Tuning a nanobody against a PASTA domain-containing protein

The target is a PASTA domain-containing protein from Haloechinothrix, possibly just one domain of it: MSGQLPEITEVPDVVGFDAREACAIVRSAGLVPYGPDYTAEPESGVVMAQAPIANAGAECGAAVFLWAARGGHAHEPGPPEKDPGKTLEPA

The starting nanobody, numbered sequentially along its chain: EVQLVESGGGLVQPGGSLTLSCAASGFLSGFLQTAWYRQAPGKKRELVAFIRSSGSTHYMDSVKGRFTISRDNAKNSVYLQMNSLRAEDTAVYYCAALDREDFETSWGQGTLVTVSS

The structures and binding effects described here, however plausible, are computed predictions rather than measurements.

Problem: The binder's R52, in CDR2, lies against target P36 and D37, hydrogen bonding to the P36 backbone and forming a salt bridge with D37. Its L98, in CDR3, touches target A49. What is the expected binding outcome of R52Y+L98Y?

Solution: Probably greatly diminished binding. No reliable pose emerges. A rigid aromatic ring may fit poorly at either site, and the starting nanobody remains the working design.

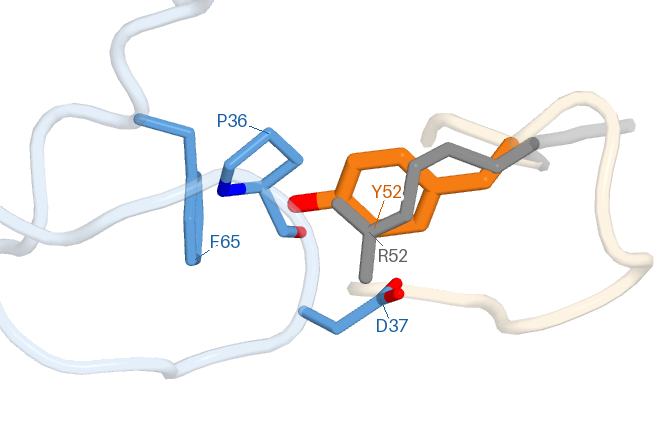
R52Y overlaid on the earlier pose, with the old side chain in gray, the new one in orange, and target P36, D37 and F65 in blue. In every panel, a dashed line is a polar contact in that particular model; the text follows the consensus of the predictions, so the two can differ.

Problem: The binder's L32, in CDR1, rests on target W67, while R52 pairs with target D37. Does L32K+R52L weaken or strengthen the grip?

Solution: It is predicted to weaken it severely. The mutant has no dependable placement, perhaps because lysine brings charge to a hydrophobic contact, or because leucine offers target D37 no hydrogen bond.

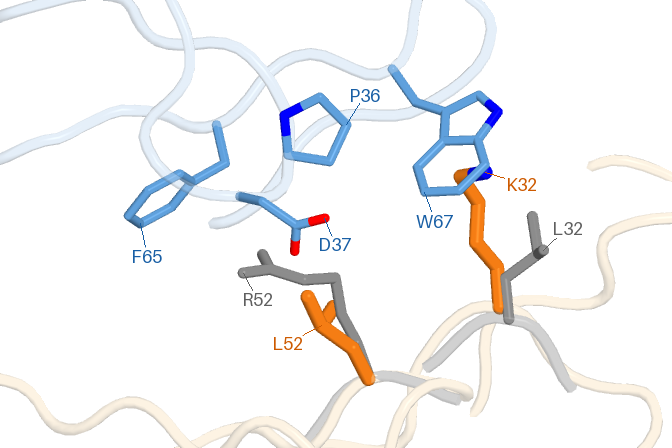
L32K+R52L on the earlier pose, beside target P36, D37, F65 and W67.

Problem: Binder L32 touches target W67, whereas D102 in CDR3 has no lasting partner. Is L32P+D102G harmful or helpful to the complex?

Solution: Very harmful, by prediction, with no convincing bound arrangement. Proline restricts a backbone and glycine loosens it, so either could disturb its loop.

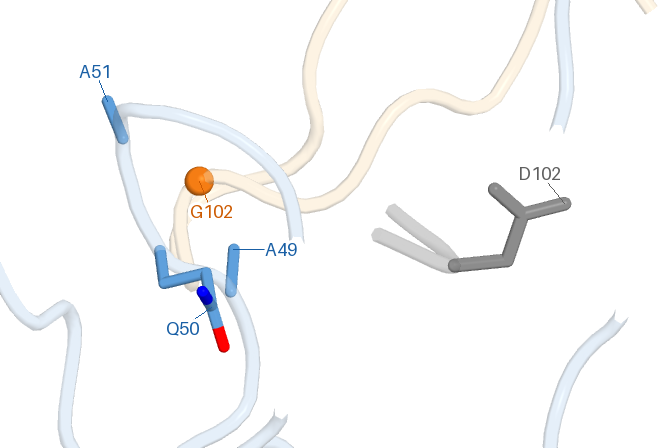
D102G on the earlier pose, near target A49, Q50 and A51.

Problem: The binder's S54, in CDR2, grazes target D37, and F103 in CDR3 sits against target M48 and W67. Does S54T+F103V weaken binding?

Solution: Yes, predicted binding falls sharply. The new contacts are uncertain. Valine may be too short to cover the hydrophobic patch, although S54T could also contribute.

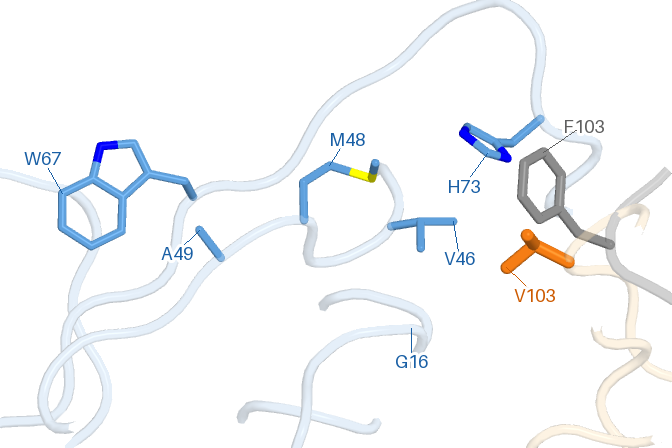
F103V among target residues including M48, A49 and W67.

Problem: F31 in the binder's CDR1 makes no consistent contact, while R52 engages target P36 and D37. What is the expected binding outcome of F31L+R52T?

Solution: Probably much improved binding, and this mutant becomes the working design. The pose shifts, with binder T52 and S54 both hydrogen bonding to target D37 and binder S56 settling against it. L31 still has no regular partner. A short hydroxyl side chain may let CDR2 gather around the carboxylate, compensating for the lost salt bridge, but the credit cannot be divided between the replacements.

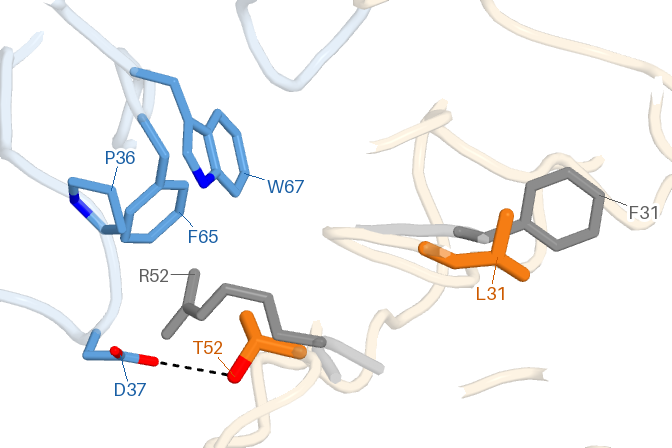
F31L+R52T with target P36, D37, F65 and W67.

Problem: Neither S53 in the binder's CDR2 nor R100 in its CDR3 keeps in touch with the target. Would S53R+R100E weaken or strengthen the grip?

Solution: It weakens the modelled grip considerably. Neither new residue finds a stable contact, but the binder moves and its S56 loses a hydrogen bond to target D37. The damage may be indirect, since contacts at the replaced positions do not explain it.

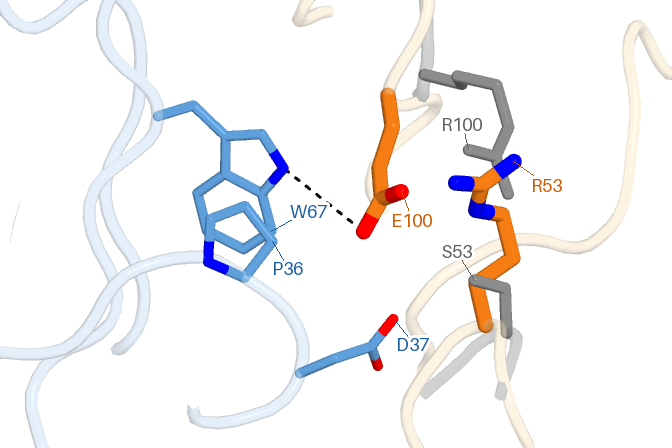
S53R+R100E near target P36, D37 and W67, with the old binder overlaid on the new pose.

Problem: Binder L32 leans on target W67, and F50 in CDR2 meets target F65. Is L32Y+F50Y harmful or helpful?

Solution: Very harmful in the prediction. Both tyrosines keep those partners, but the binder repositions. Its framework Y37 gains contact with target A56, while E46 and the L47 backbone engage target G57. Meanwhile, binder K44, S56 and H58 lose their packing against target G57, D37 and F65, respectively. The larger, more polar side chains may push the interface into a poorer arrangement despite the added contacts.

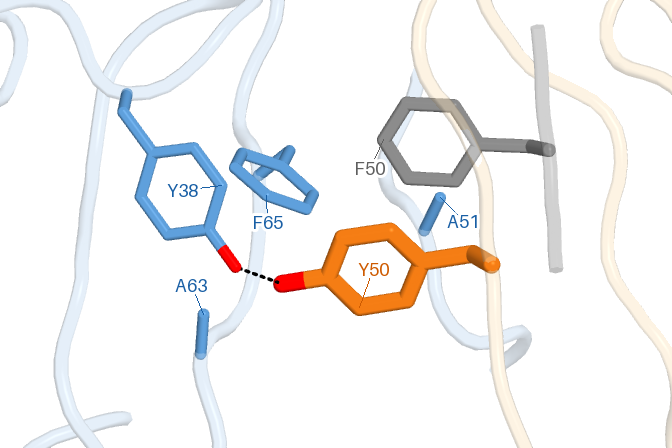
F50Y with target Y38, A51, A63 and F65.

Problem: S56 in the binder's CDR2 hydrogen bonds to target D37, and F103 now lies against target M48 and A49. Does S56G+F103M weaken binding?

Solution: Yes, a large loss is predicted, and the pose is unresolved. Glycine removes the bonding hydroxyl and methionine exchanges a flat ring for a flexible chain, so either could be responsible.

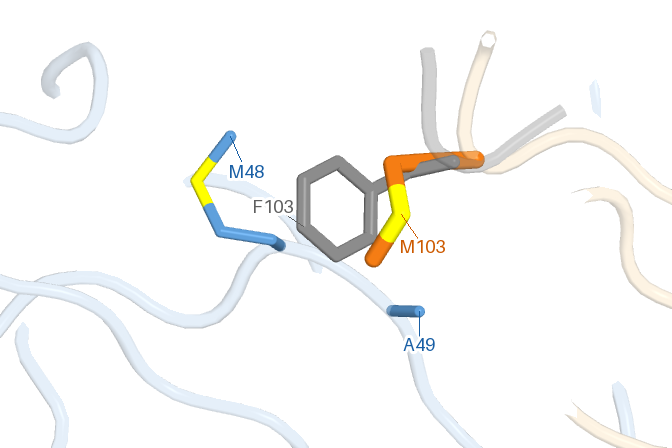
F103M beside target M48 and A49.

Problem: Binder S54 and S56 both hydrogen bond to target D37. What is the expected binding outcome of S54M+S56D?

Solution: Probably much weaker binding. No trustworthy pose is found. Methionine cannot replace serine's hydrogen bond, and aspartate would likely repel the target's nearby carboxylate.

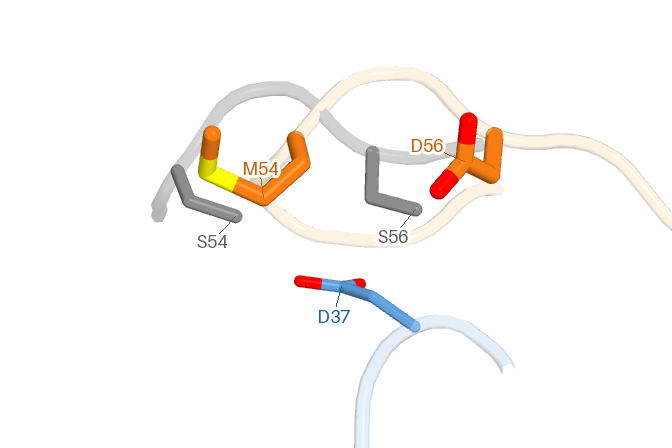
S54M+S56D around target D37.

Problem: Binder L98 touches target A49 and W67, while E104 in CDR3 has no persistent contact. Does L98T+E104K loosen or tighten the grip?

Solution: It loosens the predicted grip. T98 only brushes target A49 and no longer rests on W67, and K104 gains no partner. Lost hydrophobic contact is a plausible cause, though the charge reversal may matter too.

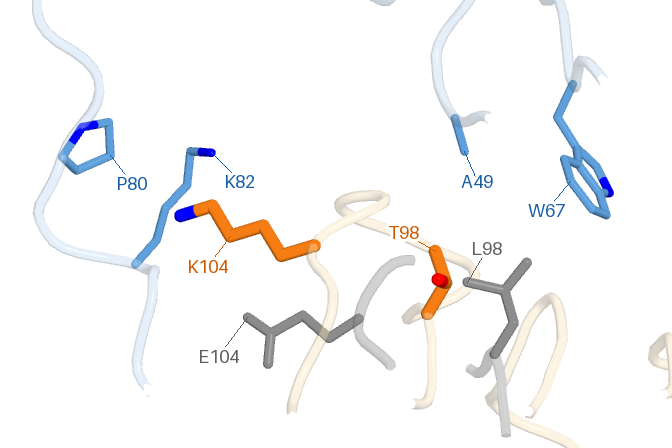
L98T+E104K with target A49, W67, P80 and K82.

Problem: Together, binder L98 and F103 cover target M48, A49 and W67. Is L98W+F103M harmful or helpful to the complex?

Solution: It is expected to be very harmful. The mutant cannot be placed with confidence. Both new residues are hydrophobic, which suggests that shape matters here: tryptophan may crowd the patch, or methionine may fill it poorly.

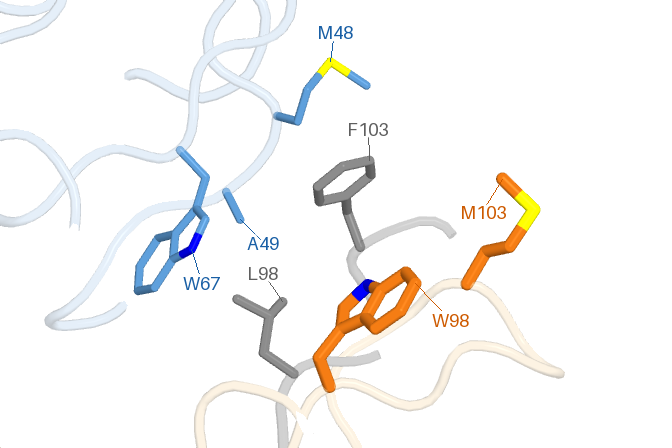
L98W+F103M on the earlier pose, against target M48, A49 and W67.

Problem: Q33 in the binder's CDR1 contacts target W67. Its H58, in CDR2, hydrogen bonds to target Y38 and nestles against Y38 and F65. Does Q33W+H58R weaken binding?

Solution: Yes, computed binding is far poorer, with no settled pose. Tryptophan may be too bulky, and arginine may not reproduce histidine's compact fit against the aromatic rings.

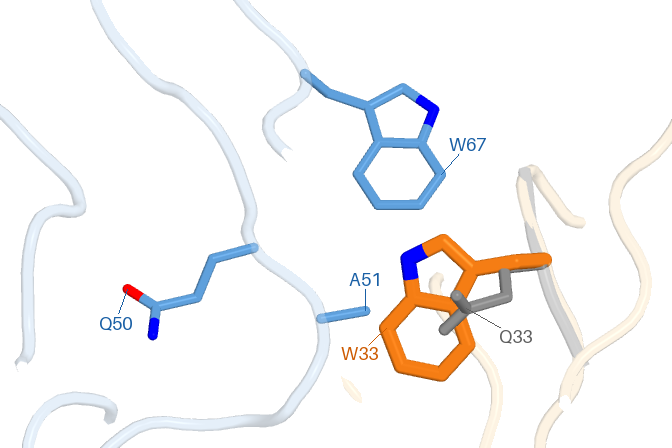
Q33W on the earlier pose, near target Q50, A51 and W67.

Problem: Binder L32 sits on target W67, and S54 donates a hydrogen bond to target D37. What is the expected binding outcome of L32Y+S54N?

Solution: Probably greatly reduced binding, and the bound geometry is unclear. Both mutants carrying L32Y fare badly, hinting that tyrosine is too large there, but neither tests it alone.

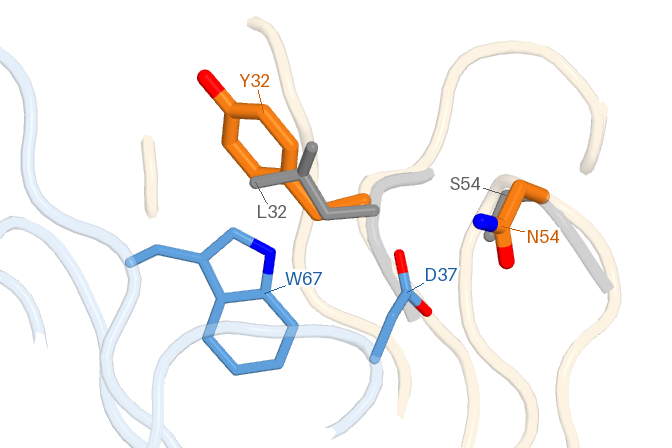
L32Y+S54N on the earlier pose, with target D37 and W67.

Problem: Binder Q33 lies against target W67, while T52 hydrogen bonds to target D37. Would Q33R+T52R weaken or strengthen the hold on the target?

Solution: It is predicted to weaken it greatly. No credible pose appears. Although arginine complements the charge of target D37, its length may disrupt the close approach of CDR2. The other arginine could also sit badly beside target W67.

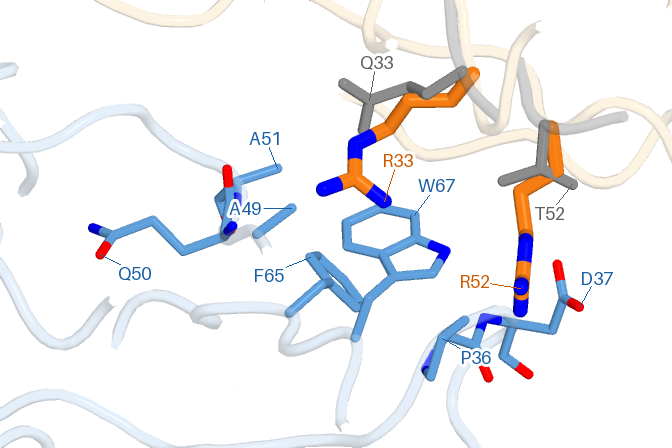
Q33R+T52R on the earlier pose, among target residues including D37, F65 and W67.

Problem: Binder H58 meets target Y38 and F65, and F103 meets target M48 and A49. Is H58L+F103L harmful or helpful?

Solution: Very harmful, as modelled, leaving no pose to rely on. Leucine cannot hydrogen bond to target Y38, and both sites may prefer a flat ring.

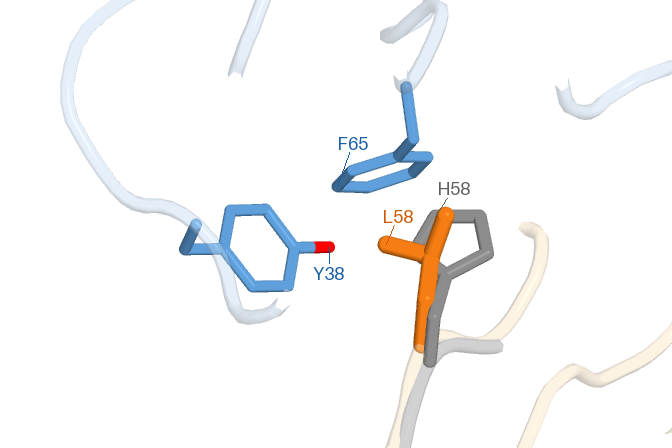
H58L on the earlier pose, beside target Y38 and F65.

Problem: In the binder's CDR1, Q33 touches target W67 and T34 has no sustained contact. Does Q33L+T34V weaken binding?

Solution: No, it is predicted to strengthen it, and both replacements join the working design. L33 keeps the contact with target W67, while V34 makes no regular one. Leucine probably suits the indole ring better than polar glutamine does, though valine might help by supporting the loop.

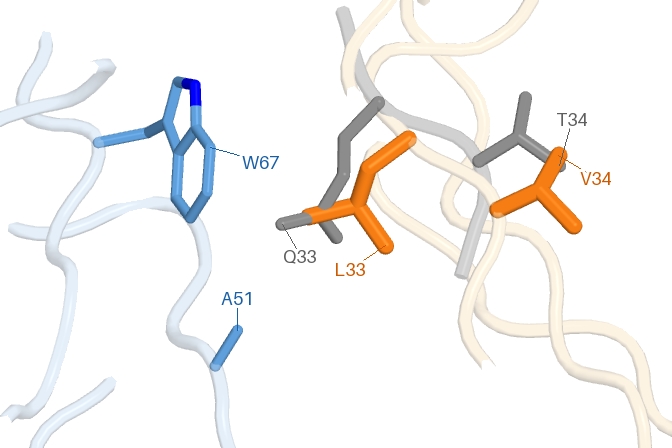
Q33L+T34V with target A51 and W67.

Problem: Binder L31 has no fixed partner, and T52 now only skims target D37. What is the expected binding outcome of L31F+T52R?

Solution: Probably far weaker binding, with no well-defined pose. Restoring these starting residues supports the value of the earlier pair without separating its members. Since T52 makes so little contact here, any benefit from it may owe more to small size than to hydrogen bonding.

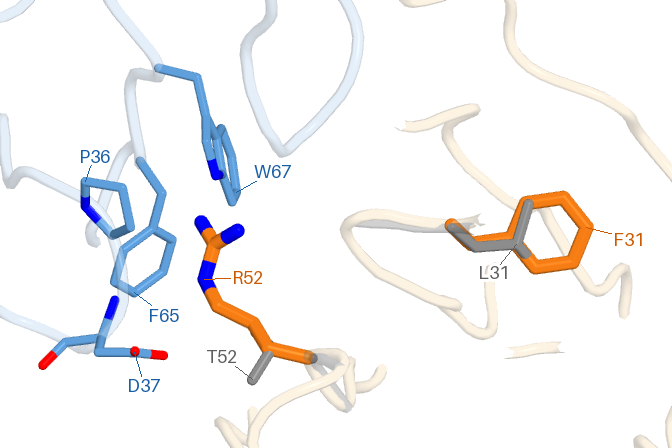
L31F+T52R on the earlier pose, with target P36, D37, F65 and W67.

Problem: Binder F50 rests against target A51 and F65, while D102 makes no lasting contact. Does F50S+D102R weaken or strengthen the grip?

Solution: It weakens the expected grip drastically. The mutant's position is uncertain. Serine likely leaves a gap where the ring meets the target, although the charge reversal in CDR3 cannot be excluded as a cause.

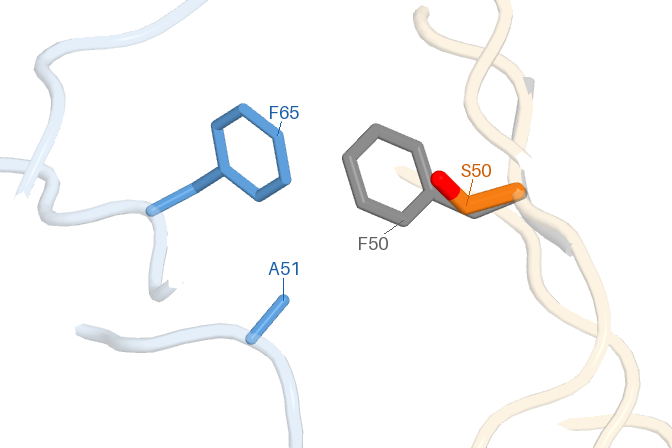
F50S on the earlier pose, next to target A51 and F65.

The best design overall carries F31L+Q33L+T34V+R52T. It has a confidently modelled interface and is predicted to bind far better than the starting nanobody.

Its sequence is: EVQLVESGGGLVQPGGSLTLSCAASGFLSGLLLVAWYRQAPGKKRELVAFITSSGSTHYMDSVKGRFTISRDNAKNSVYLQMNSLRAEDTAVYYCAALDREDFETSWGQGTLVTVSS

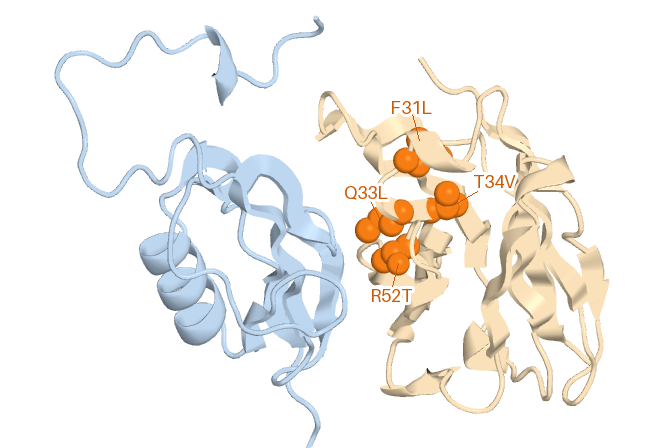
The whole final complex, with the target in pale blue, the binder in pale orange and the side chains that differ from the start as orange spheres.

The predictions favor a binder that covers the target's hydrophobic strand residues with closely fitted side chains. That means leucines at binder positions 32 and 33 against target W67, leucine at 98 against A49, and phenylalanines at 50 and 103 against A51 and F65 and against M48 and A49, respectively. At the target's D37, they favor small, neutral, polar residues in CDR2: T52, S54 and S56, with S56 supplying the hydrogen bond in the final model. Binder H58 links these regions, bonding to target Y38 while touching F65.

The framework also carries part of the modelled interface, though no mutant tests it. Binder Y37, L47 and W107 cover target P52 and I53, and Y37 hydrogen bonds to the I53 backbone. Binder K44 forms a salt bridge with target E10, and R45 makes a backbone hydrogen bond with target G57. Binder D61 remains close to the like-charged target E59.

Because the replacements all come in pairs, the cautions for individual positions are inferences. The predictions favor keeping bulky or acidic side chains away from target D37, retaining the rings at binder positions 50, 58 and 103, and avoiding larger or more polar substitutes for the leucines at 32 and 98.